Side-chain edits in a minibinder against a cysteine-rich CPCC domain

The site on this target, a cysteine-rich CPCC domain-containing protein from a Clostridiales bacterium, poses a problem of mixed chemistry. Aromatic and aliphatic side chains lie among acidic ones, spread over short helices and loops, so a binder must cover nonpolar surface while accommodating the charges beside it. The starting design is a helical minibinder of 71 residues that meets the site mainly through its second and third helices.

Target sequence: MNIGIECPVCGRDKFEDFSDLDSCSVCGWKINVVQYDDHDYSNGNNALSVNECKLEWSLLNNEKTKDTAQKLKSEFTEAMHGLRREFREKGRIKSGMTCDEIRQREIKEREGYVERLEELNKA

Starting design: MSARERLKEIFKEFLRKKTLKEKSEVYKKGRKLYYKASKILKKAGDMKELAKVRKIMQKLIESFQDFKLMQ

Computed backbone of the complex, before any changes:
């Protein structure tokens, strides 16, 4: 039994292994074995890589950046939900959006979001 | 049988299952196998084989995400 697999983002929760408990109770990181294994791997169960999640987490917990980081996160979350809504409306018909197309658009949203977090961190 | 071959078999089994519950059960087997294999391959320094095993696991993850999206 692999008791004590530590959340790689915040370090504040432990998982029994890769069971049905799918996310960190503190920071929300979803268990993904590839992302756990490679901290720079984006676009798994978590759109952000572990390292990107660490950046986001630090900015959300810094008094100088937390309000801006939360605004950026809310905008990113809404954009991702919007893509999912568009897929449900179009992607299940033959002439509609494919899973590959929504995946590519999600990648672009993540890249833009991460860039804005990196700019905030430098400021 | 290598971890790469075993994970390919798990992916084939995953593709044959039809329900969310069945696919989830097979997916969990693949996840557990990958975790064990990745630790062994990293310790052995066999990064070429790790990359091949990781690519298969990535496809399994994407296939499960696609299935859930289509629900």
């Amino acid at each position: 039994m692999n008791i004590g697999i530590e959340c790689p983002v915040c370090g504040r929760d432990k998982f029994e292994d890769f069971s049905d408990l799918d996310s960190c109770s503190v920071c929300g990181w979803k268990i993904n074995v590839v992302q756990y294994d490679d901290h720079d791997y984006s676009n798994g169960n978590n759109a952000l890589s572990v390292n990107e999640c660490k950046l986001e987490w630090s900015l959300l917990n810094n008094e100088k950046t937390k309000d801006t980081a939360q605004k950026l996160k809310s905008e990113f979350t809404e954009a991702m939900h919007g893509l999912r809504r568009e897929f449900r409306e179009k992607g299940r018909i033959k002439s509609g959006m494919t899973c590959d197309e929504i995946r590519q658009r999600e990648i672009k949203e993540r890249e833009g979001y991460v860039e804005r977090l990196e700019e905030l961190n430098k400021a | 049988m290598s971890a790469r071959e075993r994970l390919k078999e798990i992916f084939k089994e995953f593709l044959r299952k039809k329900t969310l519950k069945e696919k989830s059960e097979v997916y969990k087997k693949g996840r557990k196998l990958y975790y064990k294999a990745s630790k062994i391959l990293k310790k052995a320094g066999d990064m070429k084989e790790l990359a091949k095993v990781r690519k298969i696991m990535q496809k399994l993850i994407e296939s499960f995400q696609d299935f859930k999206l289509m629900q």

All structures and binding effects described here are computed, and none is measured. Each variant is compared with the working design, the best so far, and its edits are carried forward only where stated. Edited residues always belong to the binder.

Arg54Glu reverses a charge on helix 3, where the arginine lies against target Val34 and forms a salt bridge with target Asp37. The predicted effect on affinity is detrimental. The variant cannot be placed reliably on the target, so its contacts are unknown. A carboxylate here would probably be repelled by target Asp37 and Asp38.

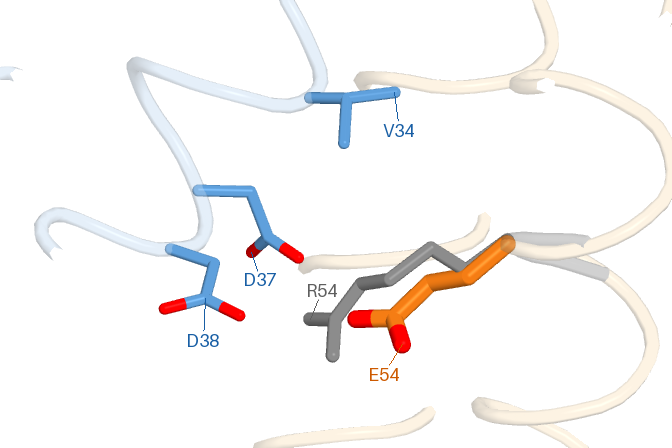
Arg54Glu is overlaid on the working design's pose near target Val34, Asp37 and Asp38, with the old side chain gray, the new one orange and target residues blue. Throughout, dashed lines are the polar contacts of just the one model drawn; some don't hold up in repeat predictions, and the text doesn't count them.

Leu69His alters a helix 3 leucine that rests on target Arg84 and Phe87 and hydrogen-bonds to target Arg92 through the backbone. The variant is predicted to keep about the same affinity. The histidine touches and hydrogen-bonds to Arg84, while binder Met70 loses Phe87 and Arg92. The new polar contact may offset those losses.

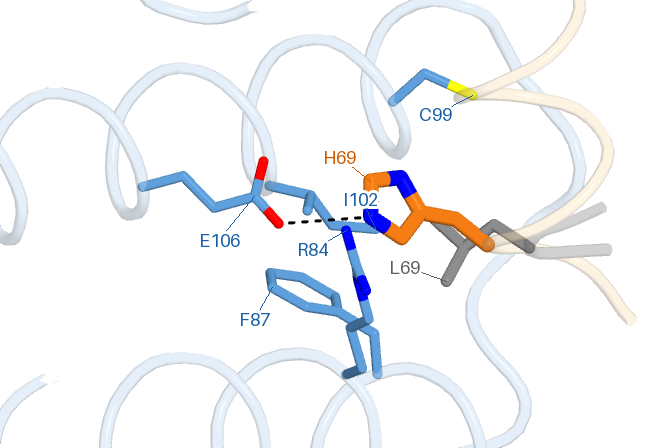
Leu69His is shown with target Arg84, Phe87, Cys99, Ile102 and Glu106.

Leu50Phe enlarges a helix 3 residue that only grazes target Asp37. The modelled binder is on par with the working design. The ring also makes little contact, suggesting that there is not much here to bury. Binder Arg54 trades target Val34 and Asp37 for Asp38 at no evident cost.

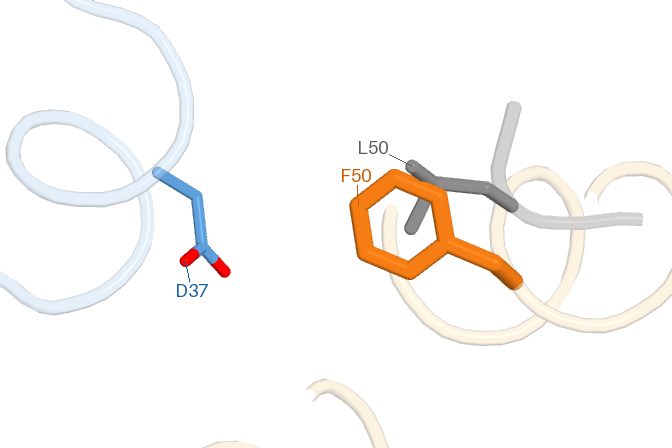
Leu50Phe is shown beside target Asp37.

Tyr34Lys replaces a helix 2 tyrosine that covers target Val33, Val34 and Asp37 and hydrogen-bonds to the aspartate. The expected effect on affinity is strongly detrimental, and no dependable binding arrangement emerges. Lysine could in principle pair with Asp37, but it probably cannot replace a broad ring that shields the valines while presenting a hydroxyl to the acid.

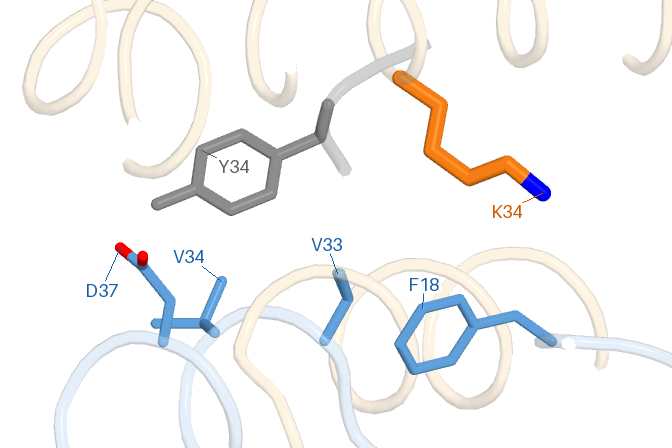
Tyr34Lys is overlaid on the working design's pose with target Phe18, Val33, Val34 and Asp37.

Tyr34Lys+Met70Trp combines that edit with one in the C-terminal loop, where the methionine touches target Phe87 and Cys99 and makes a backbone hydrogen bond to Arg92. The variant is predicted to lose a great deal of affinity, and its position on the target is uncertain. Tyr34Lys alone suffices for a large loss, so little can be said about the tryptophan except that it brings no rescue.

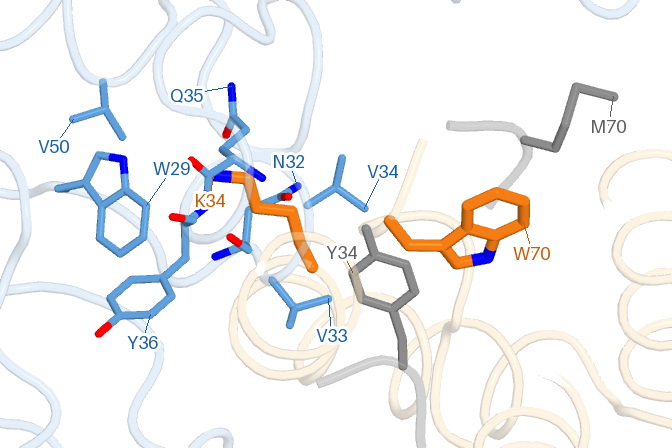
Tyr34Lys+Met70Trp is overlaid on the working design's pose, with target Trp29, Asn32, Val33, Val34 and Tyr36 among the residues drawn.

Leu50Glu puts an acid in place of the leucine at the fringe of target Asp37. The binder is computed to be looser than the working design, with no trustworthy pose. Since phenylalanine is tolerated here, charge is the likely problem: electrostatic repulsion needs no close contact.

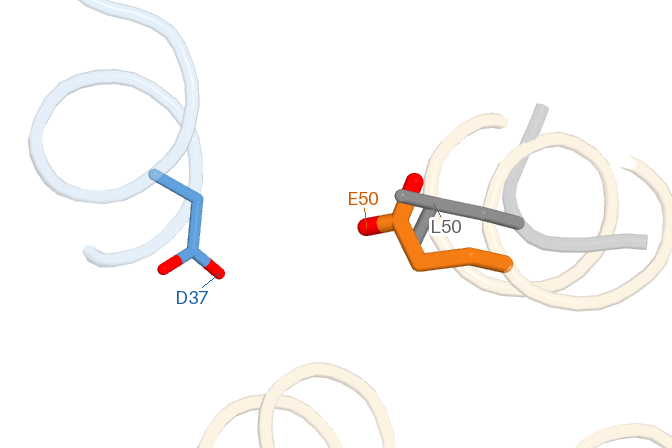
Leu50Glu is shown near target Asp37.

Gln58Leu+Gln71Tyr changes a helix 3 glutamine lying on target Val34 and Tyr41, and the terminal glutamine, which has a backbone hydrogen bond to target Arg92. No effect on affinity is expected. Leu58 touches the same residues as before, and the backbone bond at position 71 moves to target Arg88. Binder Lys32 gains a salt bridge with target Asp17, while binder Met70 loses its bond to Arg92. These exchanges appear to balance, although the edits cannot be judged separately.

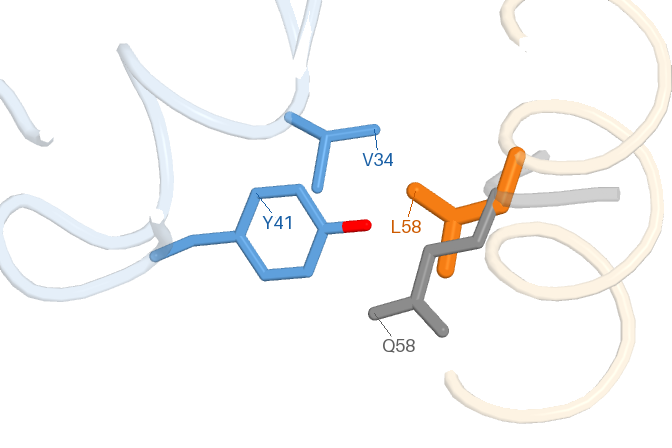
Gln58Leu is shown with target Val34 and Tyr41.

Tyr35Gln+Met57Glu makes two largely nonpolar side chains polar. Tyr35, on helix 2, contacts target Ile5, Phe18 and Val33, and Met57, on helix 3, contacts target Val33 and Val34. The variant is predicted to lose affinity, and it does not dock convincingly. Burying an amide or a carboxylate against these residues would cost hydration with little in return, but either edit could be responsible.

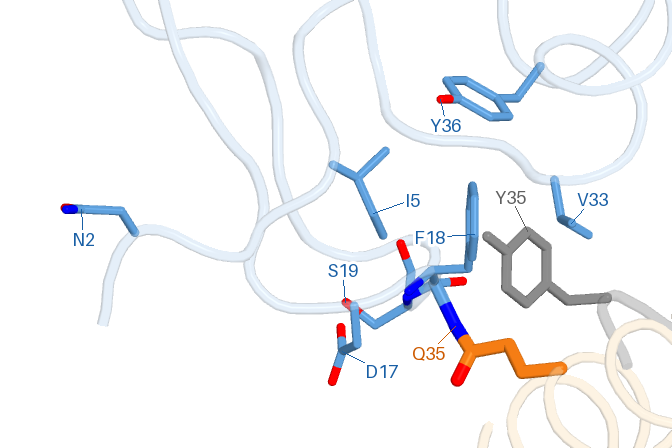
Tyr35Gln is shown with nearby target residues including Ile5, Phe18, Val33 and Tyr36.

Leu69Phe substitutes an aromatic ring for the leucine on target Arg84 and Phe87. Modelled binding is level with that of the working design. The ring keeps both side-chain contacts and reaches target Ile102, and binder Ser38 gains a hydrogen bond to target Asp37. However, binder Gln65 and Met70 lose their bonds to target Gly44 and Arg92. With histidine also tolerated, position 69 seems undemanding.

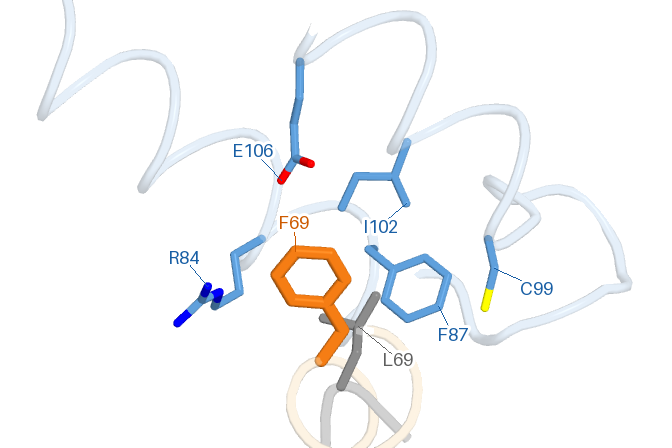
Leu69Phe is shown with target Arg84, Phe87, Cys99, Ile102 and Glu106.

Met57Lys places a positive charge where the methionine meets target Val33 and Val34. The computed effect on affinity is detrimental, and the geometry of the complex is left in doubt. Lysine is similar to methionine in length and flexibility, so the likely penalty is an ammonium group against valines that cannot solvate it. The same reasoning would apply to glutamate here.

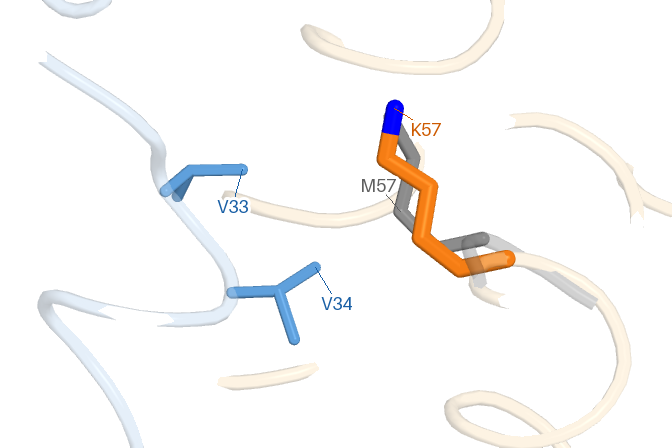
Met57Lys is shown with target Val33 and Val34.

Lys42Glu+Met70Gln changes a helix 2 lysine that forms a salt bridge with target Asp37, along with the methionine on target Phe87 and Cys99. The variant is expected to lose affinity, and no well-defined complex is obtained. Repulsion between Glu42 and Asp37 is a plausible cause, though the glutamine may contribute.

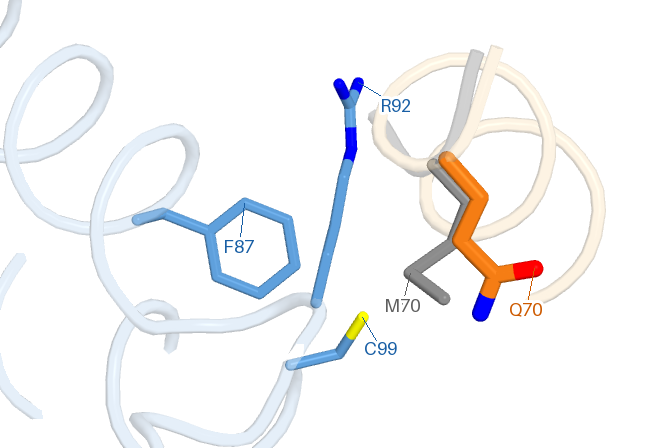
Met70Gln is overlaid on the working design's pose with target Phe87, Arg92 and Cys99.

Lys42Arg exchanges the lysine paired with target Asp37 for another basic residue. The binder is predicted to be about as tight as the working design. Arginine keeps the salt bridge and adds a hydrogen bond to the Asp37 backbone, while binder Met70 loses its bond to target Arg92. Either cation appears to satisfy this position.

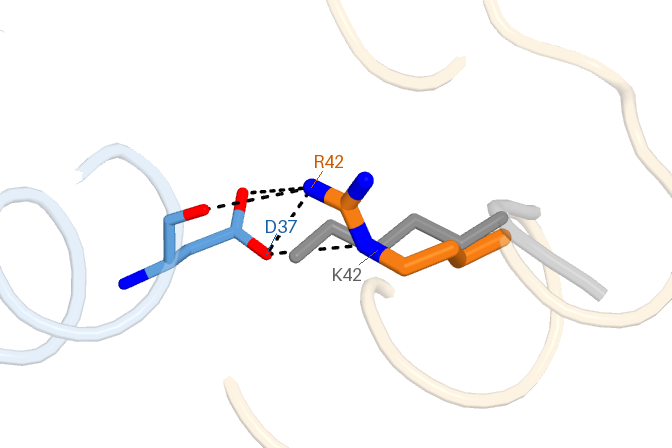
Lys42Arg is shown with target Asp37.

Tyr35Met puts a flexible nonpolar chain in place of the ring on target Ile5, Phe18 and Val33. The predicted effect on affinity is beneficial, and this variant becomes the working design. The methionine touches only Phe18, and the binder shifts on the target. Binder Ser38 and Gln58 gain hydrogen bonds to target Asp37 and Asn32, respectively, while binder Ile61, Glu62 and Gln65 lose their respective contacts with target Val34, Arg103 and Gly44. The slimmer side chain may let the helices seat better while keeping Phe18 covered.

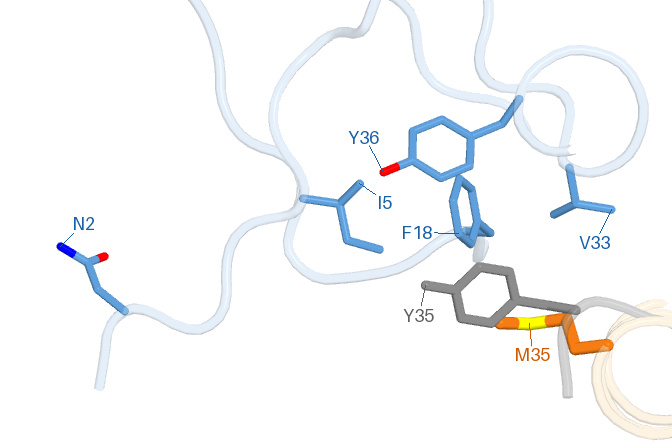
Tyr35Met is shown with target Asn2, Ile5, Phe18, Val33 and Tyr36.

Lys42Asp+Gln65Asn changes the lysine paired with target Asp37 and shortens a helix 3 glutamine that now rests on target Asn45. The variant is predicted to lose affinity. Asp42 makes no lasting contact, and the new hydrogen bonds from binder Ser38 and Gln58 disappear, as does the contact of binder Arg31 with target Val33. Asn65 hydrogen-bonds to Asn45, and binder Asp66 and Leu69 regain contacts around target Arg103 and Phe87. These gains seem too small to cover the disruption near Asp37, though neither edit is isolated.

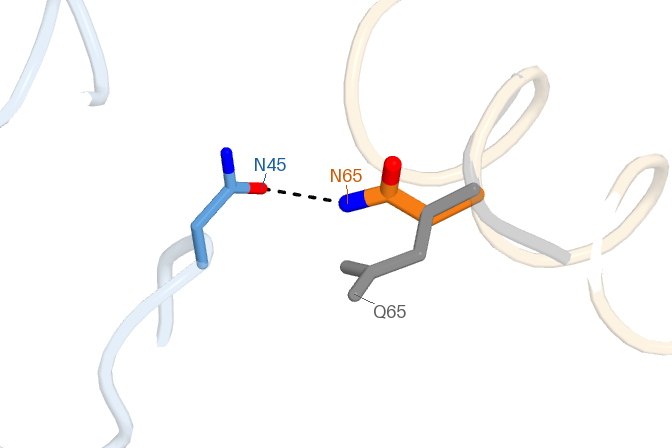
Gln65Asn is shown with target Asn45, with the earlier binder overlaid on the variant's pose.

Lys42Glu, on its own this time, reverses the charge facing target Asp37. The modelled binder is looser than the working design. The glutamate finds no stable partner, and binder Arg31 loses target Val33, although binder Lys68 gains a salt bridge with target Asp20. This single edit supports the inference that position 42 needs a positive charge.

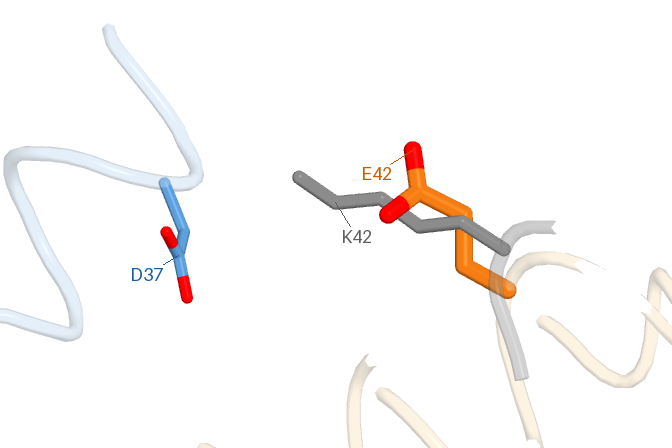
Lys42Glu is shown with target Asp37.

Lys42Val+Gln65Leu makes both the partner of target Asp37 and the glutamine on target Asn45 hydrophobic. The expected effect on affinity is strongly detrimental. Leu65 still lies on Asn45, but Val42 has no consistent contact and binder Ser38 loses its hydrogen bond to Asp37. Stripping the aspartate of these partners probably contributes, as may a leucine against a polar loop. The contacts do not explain why the loss exceeds that with an acid at position 42.

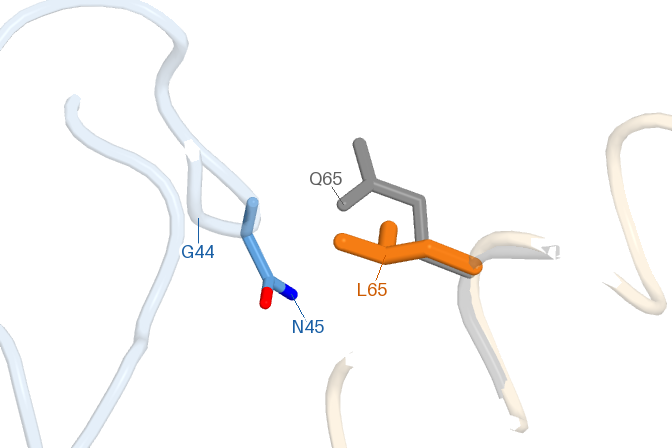
Gln65Leu is shown with target Gly44 and Asn45, with the earlier binder overlaid on the variant's pose.

Arg31Ser+Met70Asn shortens a helix 2 arginine that touches target Phe18 and Val33 and hydrogen-bonds to the Phe18 backbone. It also replaces the loop methionine, which by now has no persistent contact. The variant is predicted to gain a great deal of affinity and becomes the working design. Ser31 keeps both interactions with Phe18, Asn70 stays unengaged, and binder Lys68 pairs with target Asp20. Serine may supply the same hydrogen bond with less crowding and less flexibility to lose. Neither edit is tested alone, however, and the Lys68 salt bridge also appears with Lys42Glu, so the contacts do not account for the size of the gain.

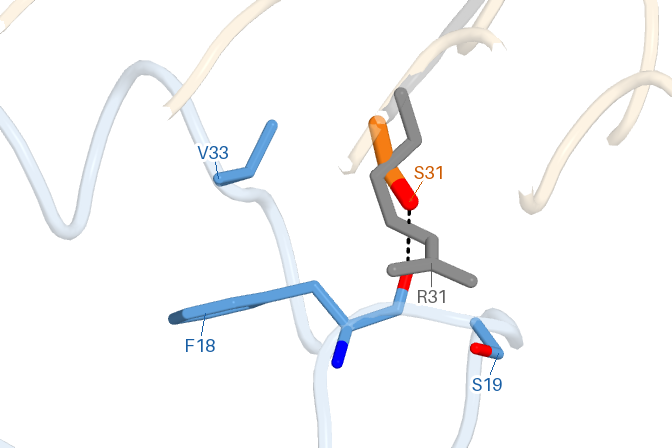
Arg31Ser is shown with target Phe18, Ser19 and Val33.

The best design overall carries Arg31Ser+Tyr35Met+Met70Asn. It is predicted to bind far better than the starting design, and its interface is modelled with confidence.

Final design: MSARERLKEIFKEFLRKKTLKEKSEVYKKGSKLYMKASKILKKAGDMKELAKVRKIMQKLIESFQDFKLNQ

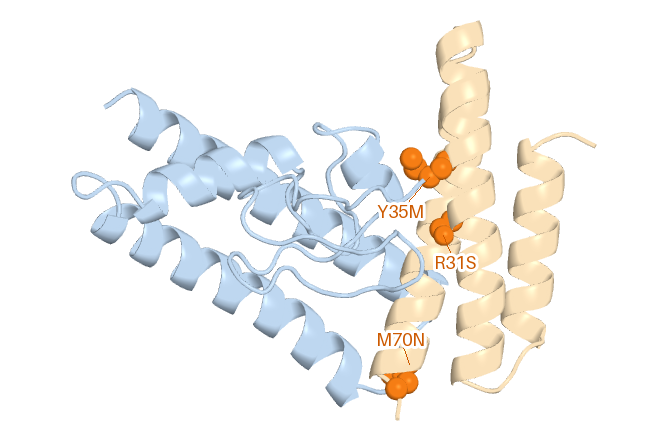
The final complex is shown with the target pale blue, the binder pale orange and the side chains that differ from the start as orange spheres.

The predictions favor a binder that covers target Phe18, Val33 and Val34 and surrounds target Asp37 with hydrogen-bond donors and positive charge. On the binder, this means tyrosine at 34, methionine at 57, lysine or arginine at 42 and arginine at 54, with Ser38 adding a bond to the aspartate. Near Phe18 they favor methionine over tyrosine at 35 and, on the evidence of a paired edit, serine at 31.

Further binder contacts in the final model are Tyr27, Lys28 and Phe64 along target Ser19 and Leu21, Gln58 with target Asn32, Val34 and Tyr41, and Gln65 with target Asn45. Binder Glu62 and Lys68 form salt bridges with target Arg103 and Asp20, respectively. Their individual worth is not established. Position 69 accepts either ring tried, and the C-terminal loop makes no contact in the final model. The predictions disfavor acids at 42, 50 and 54, near Asp37, and lysine at 34 or 57, where it would lie against the target's valines.